# A nanobody interface on a DUF427 domain-containing protein

A surface that mixes small polar groups, charges and aliphatic side chains poses a problem of balance: a binder must cover the nonpolar patches while replacing the hydrogen bonds that buried polar groups had made with water. The target here, a DUF427 domain-containing protein from Agaricales, presented such a surface to a 121-residue nanobody. All structures and outcomes were computed, and none was measured.

Target sequence: MPRVMLNGTVLAQSDKTVVVEGNHYFPPSSVDKSLLSESKTHTVCPWKGTASYYNATVGKNEVNDIAWFYPHPSDKAKNIQDYVAFYKNKVEID

Starting nanobody: QVQLVESGGGVVQPGRSLRLSCAASGFTLSDYAMGWYRQAPGKQRELVARIGGVNGITNYADSVKGRFTISRDNSKNTMYLQMNSLKPEDTAVYYCAAKNAYKAGKGYDYWGQGTQVTVSS

Backbone model:
């Protein structure tokens, strides 16, 4: 079961992730958004659409743009709408 | 009307125990991540213990691991902090706080008024 941690605190855990391009996309209900805030960062993927980003704060640990999601994905990526993926170099995933 | 109300604070001798309660009204506690924070005079407020709203996973400050236990009872809409083996350095005002687990955002949605814990001879 994929689990995402930041300094020992679980940010997301689910056995229902979708893997796209090597990234686990977590169902929105499996993500503890109480630890997240919205980032101003947006990027464009040619086939998925515009990604929005989250920042995380756990205690004194602040990590910008730790995760991304597609609130309005292109048709080919509708199966991951609002799913949350995390940067592997900013979190522990096991 | 939304409220978090702490209770159970007091003056105790070192080595004794206290149990703090945080009663929630006006919202359903089970959809929230909950935390206990404390602030000693002249110090910044610090996280003591947290319980996640989505996963129920607890997290503790290093200074209280093995001594304090956070829990919640959703049927009573109440969170607890069991504080064992109390030390003078645990002296602080203790606050409970709640944040919706399904909505991103900075800061906590609700804070309690605080309850004083004093550990001294």
């Amino acid at each position: 079961m994929p689990r995402v941690m930041l300094n020992g605190t679980v940010l997301a855990q689910s056995d229902k992730t979708v893997v796209v391009e090597g990234n686990h996309y977590f169902p929105p209900s499996s993500v503890d958004k109480s630890l997240l805030s919205e980032s101003k960062t947006h990027t464009v993927c040619p086939w998925k659409g515009t990604a929005s980003y989250y920042n995380a704060t756990v205690g004194k640990n602040e990590v910008n743009d730790i995760a991304w999601f597609y609130p309005h994905p292109s048709d080919k990526a509708k199966n991951i709408q609002d799913y949350v993926a995390f940067y592997k170099n900013k979190v522990e995933i096991d | 009307q939304v409220q978090l109300v702490e209770s159970g604070g007091g003056v105790v001798q070192p080595g004794r125990s206290l149990r703090l309660s945080c009663a929630a009204s006006g919202f359903t506690l089970s959809d929230y991540a909950m935390g206990w924070y404390r602030q000693a005079p002249g110090k910044q407020r610090e996280l003591v213990a947290r319980i996640g709203g989505v996963n129920g996973i607890t997290n503790y400050a290093d200074s209280v691991k093995g001594r304090f236990t956070i829990s919640r009872d959703n049927s009573k809409n109440t969170m607890y902090l069991q504080m064992n083996s109390l030390k003078p350095e645990d002296t602080a005002v203790y606050y409970c706080a709640a944040k919706n687990a399904y909505k991103a955002g900075k800061g906590y949605d609700y804070w309690g008024q605080g309850t004083q814990v004093t550990v001294s001879s």

Numbering is sequential along each chain, not by an antibody scheme. At each step, a script mutated the working design, meaning the best design so far.

## The CDR2 and CDR3 contact surface

Step 1 introduced N100Q/Y102E into CDR3, where N100 had grazed target K33 and S34 and Y102 had rested against target S29. For predicted binding, the pair was strongly detrimental. The variant could not be placed reliably on the target. Trading an aromatic ring for a charge may have cost packing, although the two mutations were not separated.

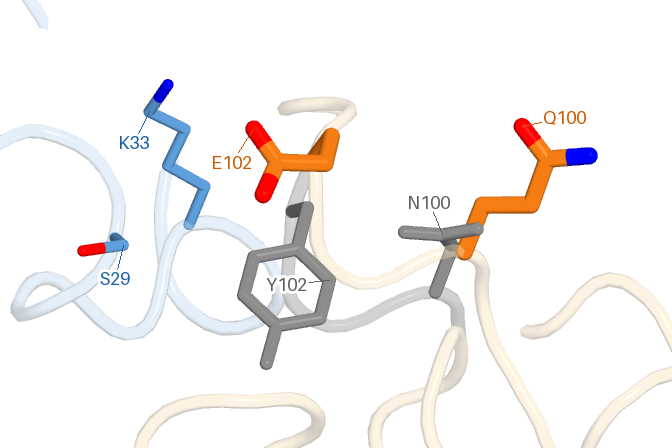
N100Q/Y102E near target S29 and K33, with old side chains in gray, new ones in orange and target residues in blue. In every panel, a dashed line is a polar contact in that particular model; the description keeps to bonds found in a majority of the models.

Step 2 tested N59S/G105A. Binder N59 had hydrogen-bonded to target T9, and G105 had shared a backbone hydrogen bond with target L36. After these mutations, predicted affinity was lower. A105 kept the backbone bond, whereas S59 scarcely reached T9, suggesting that serine was too short to make a useful contact.

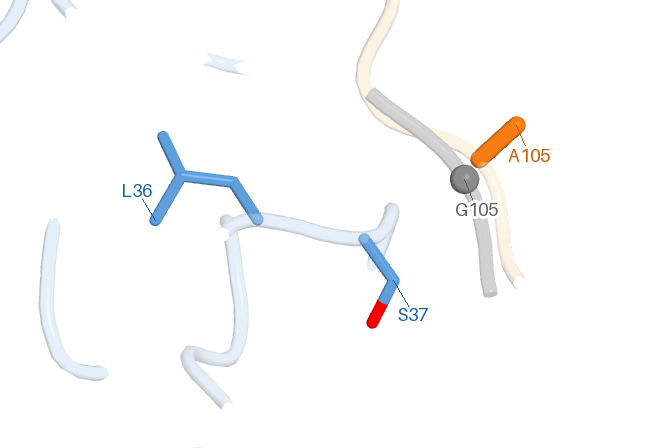
G105A beside target L36 and S37.

Step 3 made R50Y/K106R. Binder R50 had formed a salt bridge with target D32, a hydrogen bond with S34 and a packing contact with L35, while K106 had lain against target S37. Relative to the working design, modelled binding was far weaker. No dependable pose emerged, leaving open whether the rigid ring, the larger cation or both fitted poorly.

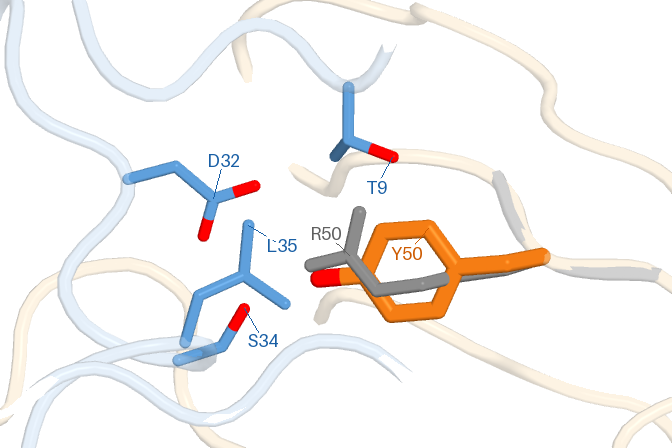
R50Y overlaid on the earlier design's pose, with target T9, D32, S34 and L35.

Step 4 changed only the lysine against target S37, through K106H. Compared with the working design, this produced looser predicted binding. Histidine still packed against S37, so the contacts did not explain the loss.

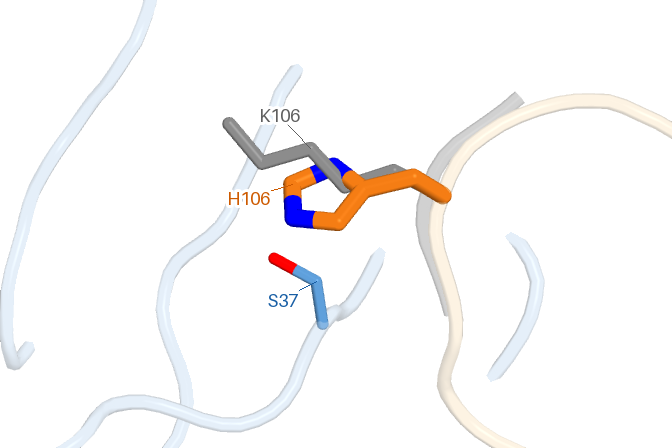
K106H beside target S37.

Step 5 introduced R50L/V54I into CDR2, where R50 had engaged target D32, S34 and L35 and V54 had touched target S30. The prediction came out far worse than for the working design, with no reliable placement. Leucine could not have supplied arginine's polar bonds, but the result did not establish that as the cause.

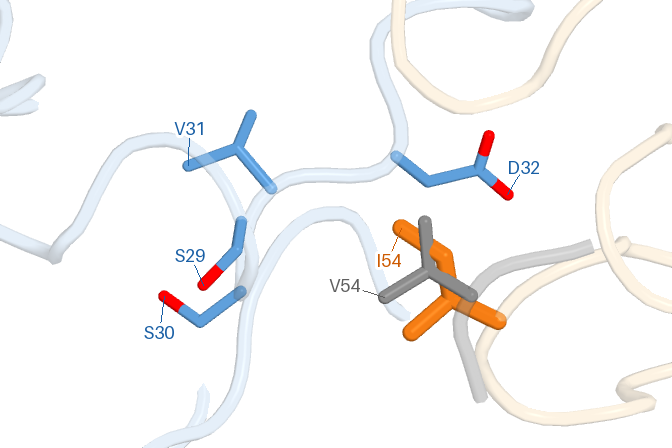
V54I near target S29, S30, V31 and D32.

Step 6 tested N59T/K99Y, replacing the binder's hydrogen-bond partner for target T9 and a lysine that had packed against target S34. The computed verdict was strongly destabilizing for binding, and the pose was again uncertain. A bulky ring at position 99 may have fitted badly, though threonine could also have contributed. The starting nanobody remained the working design.

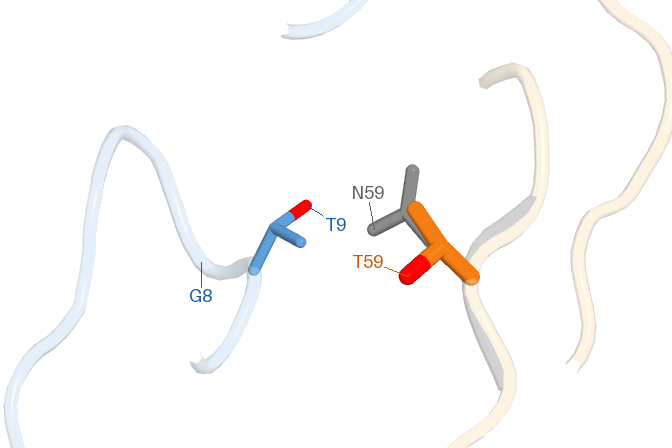
N59T overlaid on the earlier design's pose, with target G8 and T9.

## Contacts around target V10, S30 and S37

Step 7 made I57S in CDR2, where isoleucine had packed against V10 on a target strand. As far as predicted binding went, the mutation was beneficial, and it was carried forward. S57 only brushed target G8, T9 and V10, but binder N55 gained packing against V10. The smaller side chain may have let the loop settle differently against the strand.

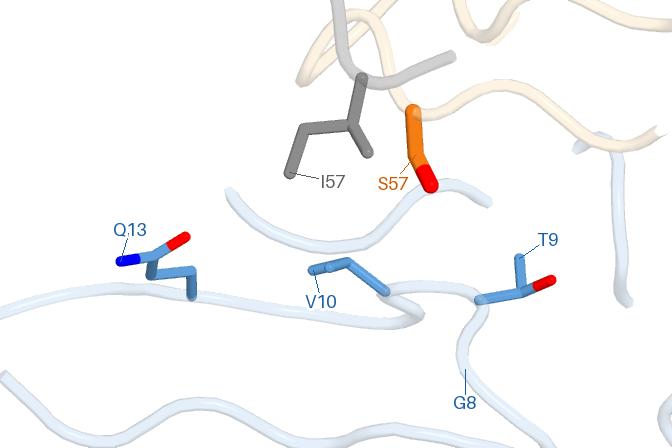
I57S near target G8, T9, V10 and Q13.

Step 8 tested V54I/K106H. Binder V54 by then lay against target S30, V31 and D32, and K106 still met target S37. After the change, computed affinity was lower. I54 only skimmed target residues S29 to D32, while H106 retained its contact. Because K106H had been unfavorable alone, the loss could not be assigned to isoleucine.

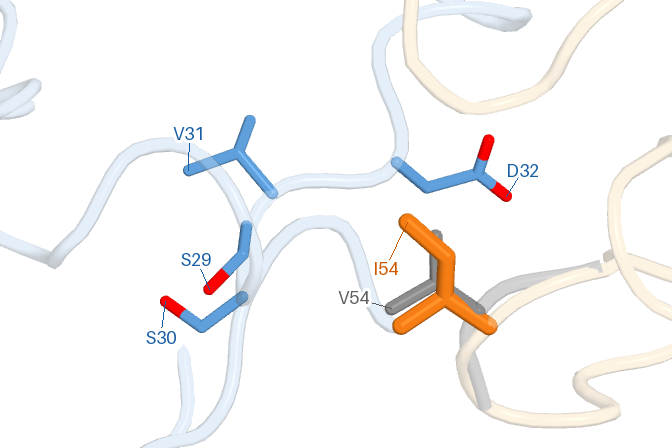
V54I alongside target S29, S30, V31 and D32.

Step 9 applied K106H alone to the design carrying S57, again replacing the lysine against target S37. Against the working design, predicted binding was weaker. Packing on S37 persisted, so lysine's charge or flexibility may have mattered in a way the contacts did not reveal.

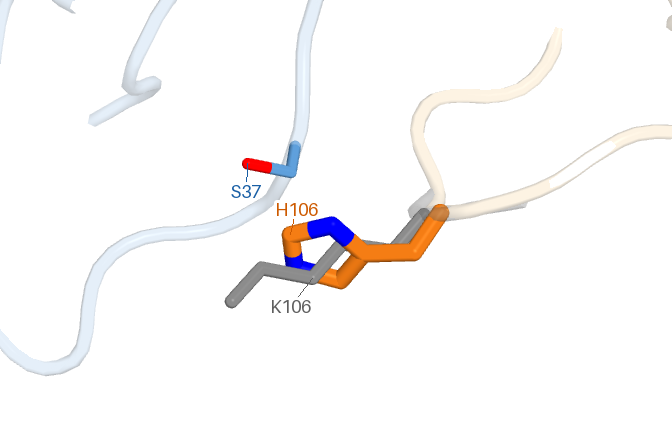
K106H next to target S37.

Step 10 made T58Q/K106H. Binder T58 had no persistent target contact, and K106 had rested on target S37. The pair produced looser modelled binding than the working design. Q58 found no steady partner and H106 stayed on S37, consistent with an uncompensated cost of histidine.

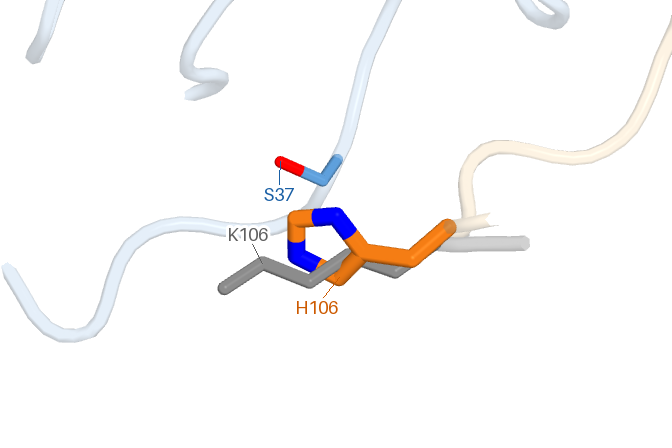
The K106H mutation with target S37.

## The target strands and the D32 loop

Step 11 introduced A33G/N59F. Binder A33, in CDR1, had grazed target S34, while N59 had packed against and hydrogen-bonded to target T9. The prediction was better than for the working design, and both mutations were kept. F59 lay against target V58 and G59, G33 still grazed S34, and binder K99 gained hydrogen bonds to the backbone of target K33 and L36. Covering a nonpolar patch with a ring plausibly outweighed the lost polar bond, although glycine may also have helped the loops adjust.

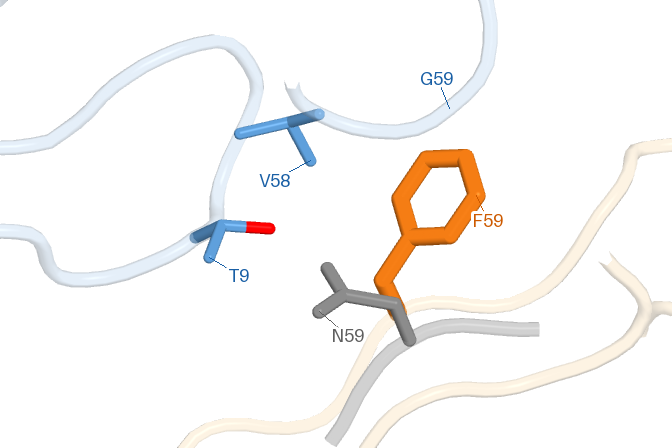
N59F with target T9, V58 and G59.

Step 12 tested G105R/K106H. Binder G105 had made its backbone bond with target L36, and K106 by then touched target S37 only lightly. The computed verdict was roughly neutral for binding, and the pair was not adopted. R105 merely brushed L36 and S37, and binder K99 lost its bond to target K33. However, H106 packed against S37, and both H106 and the backbone of binder A104 bonded to the backbone of target E38. These gains and losses appeared to cancel.

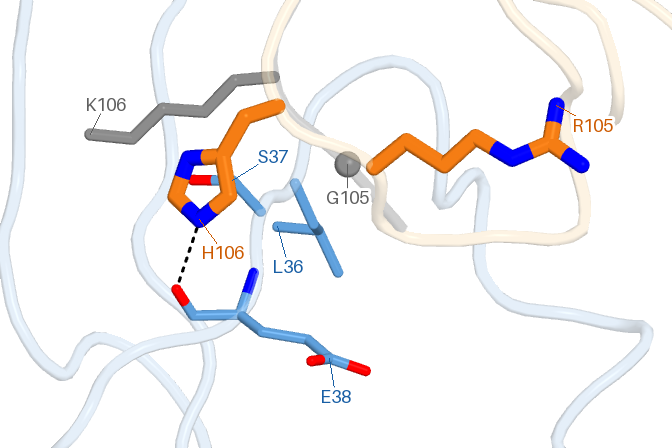
G105R/K106H with target L36, S37 and E38.

Step 13 made N55D at the binder asparagine that had come to rest on target V10. For predicted binding, this was detrimental. D55 preserved the packing but placed a negative charge near target D32. Since the two side chains are similar in shape, repulsion was the likely reason.

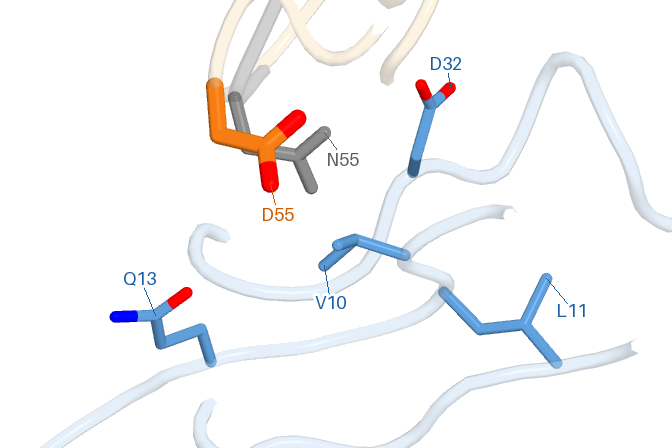
N55D near target V10, L11, Q13 and D32.

Step 14 introduced R50I/V54I. Binder R50 had retained its hydrogen bond to target S34 and packing against L35, though no longer its salt bridge, and V54 had contacted target S30 and D32. After these mutations, predicted affinity was higher, and both were carried forward. I50 lightly touched target L35 and G59, and I54 kept valine's partners, so the contacts offered no clear explanation. Possibly a nonpolar residue at position 50 suited an interface that now included F59. The contrast with step 5 could have reflected either that altered setting or the different branching of leucine and isoleucine.

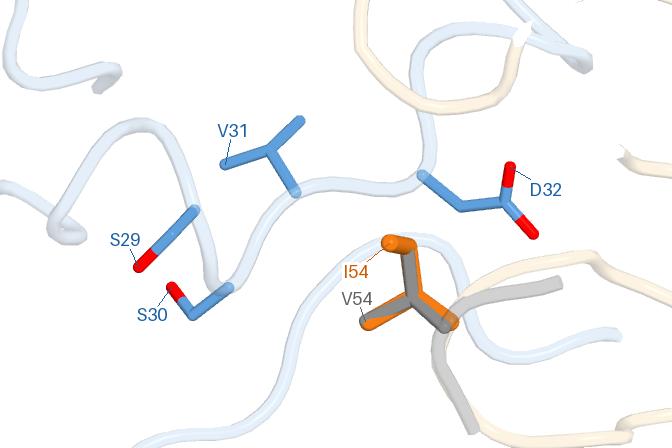
V54I with target S29, S30, V31 and D32.

## CDR3 along target L36 to E38

Step 15 tested G105R alone, replacing the glycine whose backbone had bonded to target L36. Relative to the working design, modelled binding was about equivalent, and glycine was retained. R105 made only glancing contact with target L36 and S37, while binder A104 gained a backbone bond with target E38. One main-chain bond seemed to substitute for another.

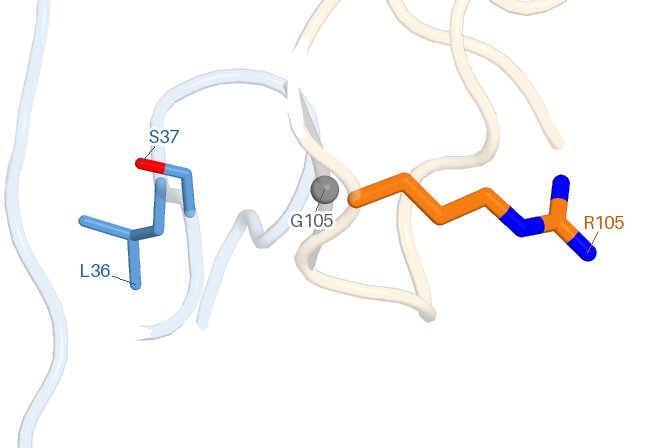
G105R beside target L36 and S37.

Step 16 made G33H/A104E. Binder G33 had grazed target S34, and A104 had nestled against target L36, S37 and Y54. Compared with the working design, the pair produced far looser predicted binding, and no trustworthy pose was obtained. Glutamate may have been too large and too charged for alanine's partly nonpolar niche, but crowding by histidine could not be excluded.

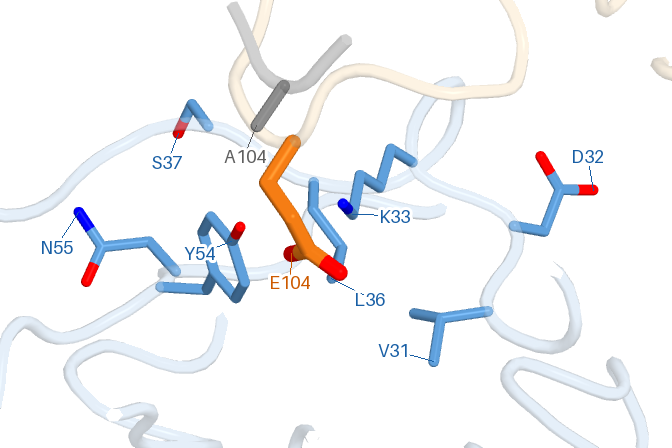
A104E overlaid on the earlier design's pose, with target residues including L36, S37 and Y54.

## The interface as a whole

The best design came from step 14 and carried A33G/R50I/V54I/I57S/N59F. It was predicted to bind far better than the starting nanobody, through a confidently modelled interface.

Final nanobody: QVQLVESGGGVVQPGRSLRLSCAASGFTLSDYGMGWYRQAPGKQRELVAIIGGINGSTFYADSVKGRFTISRDNSKNTMYLQMNSLKPEDTAVYYCAAKNAYKAGKGYDYWGQGTQVTVSS

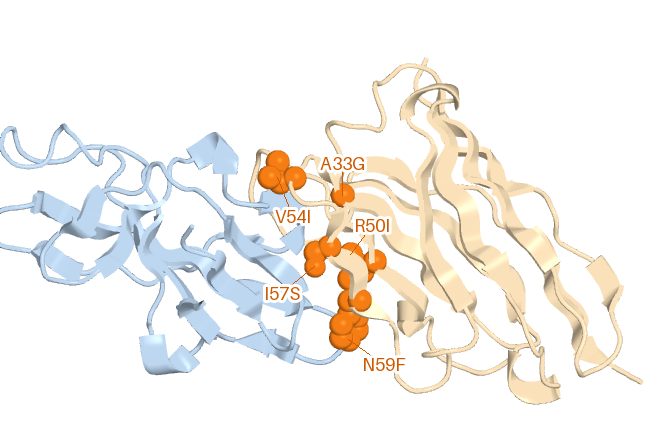
The whole final complex, with the target in pale blue, the binder in pale orange and side chains that differ from the start as orange spheres.

In CDR3, the predictions favored a binder that engaged the target's main chain. Binder A101 and G105 made backbone bonds with target K33 and L36, respectively, K99 bonded to the backbone of target S34 and L36, and the small A104 fitted against target L36, S37 and Y54.

In CDR2, the favored arrangement placed a small polar residue at position 57, bonded to the backbone of target V10, with a neutral N55 packed against the same valine. The backbone of binder G53 bonded to target D32, and an aliphatic residue at 54 covered target S30 and D32. An aromatic ring at 59 lay over target V58 and G59, and isoleucine occupied position 50, although each was favored only as part of a pair.

The predictions argued against a negative charge at binder position 55, and against histidine at 106 unless R105 accompanied it. Bulky replacements at 33 and 99, glutamate at 102 or 104, and tyrosine or leucine at 50 also appeared best avoided, with less certainty because each was tested only alongside another mutation.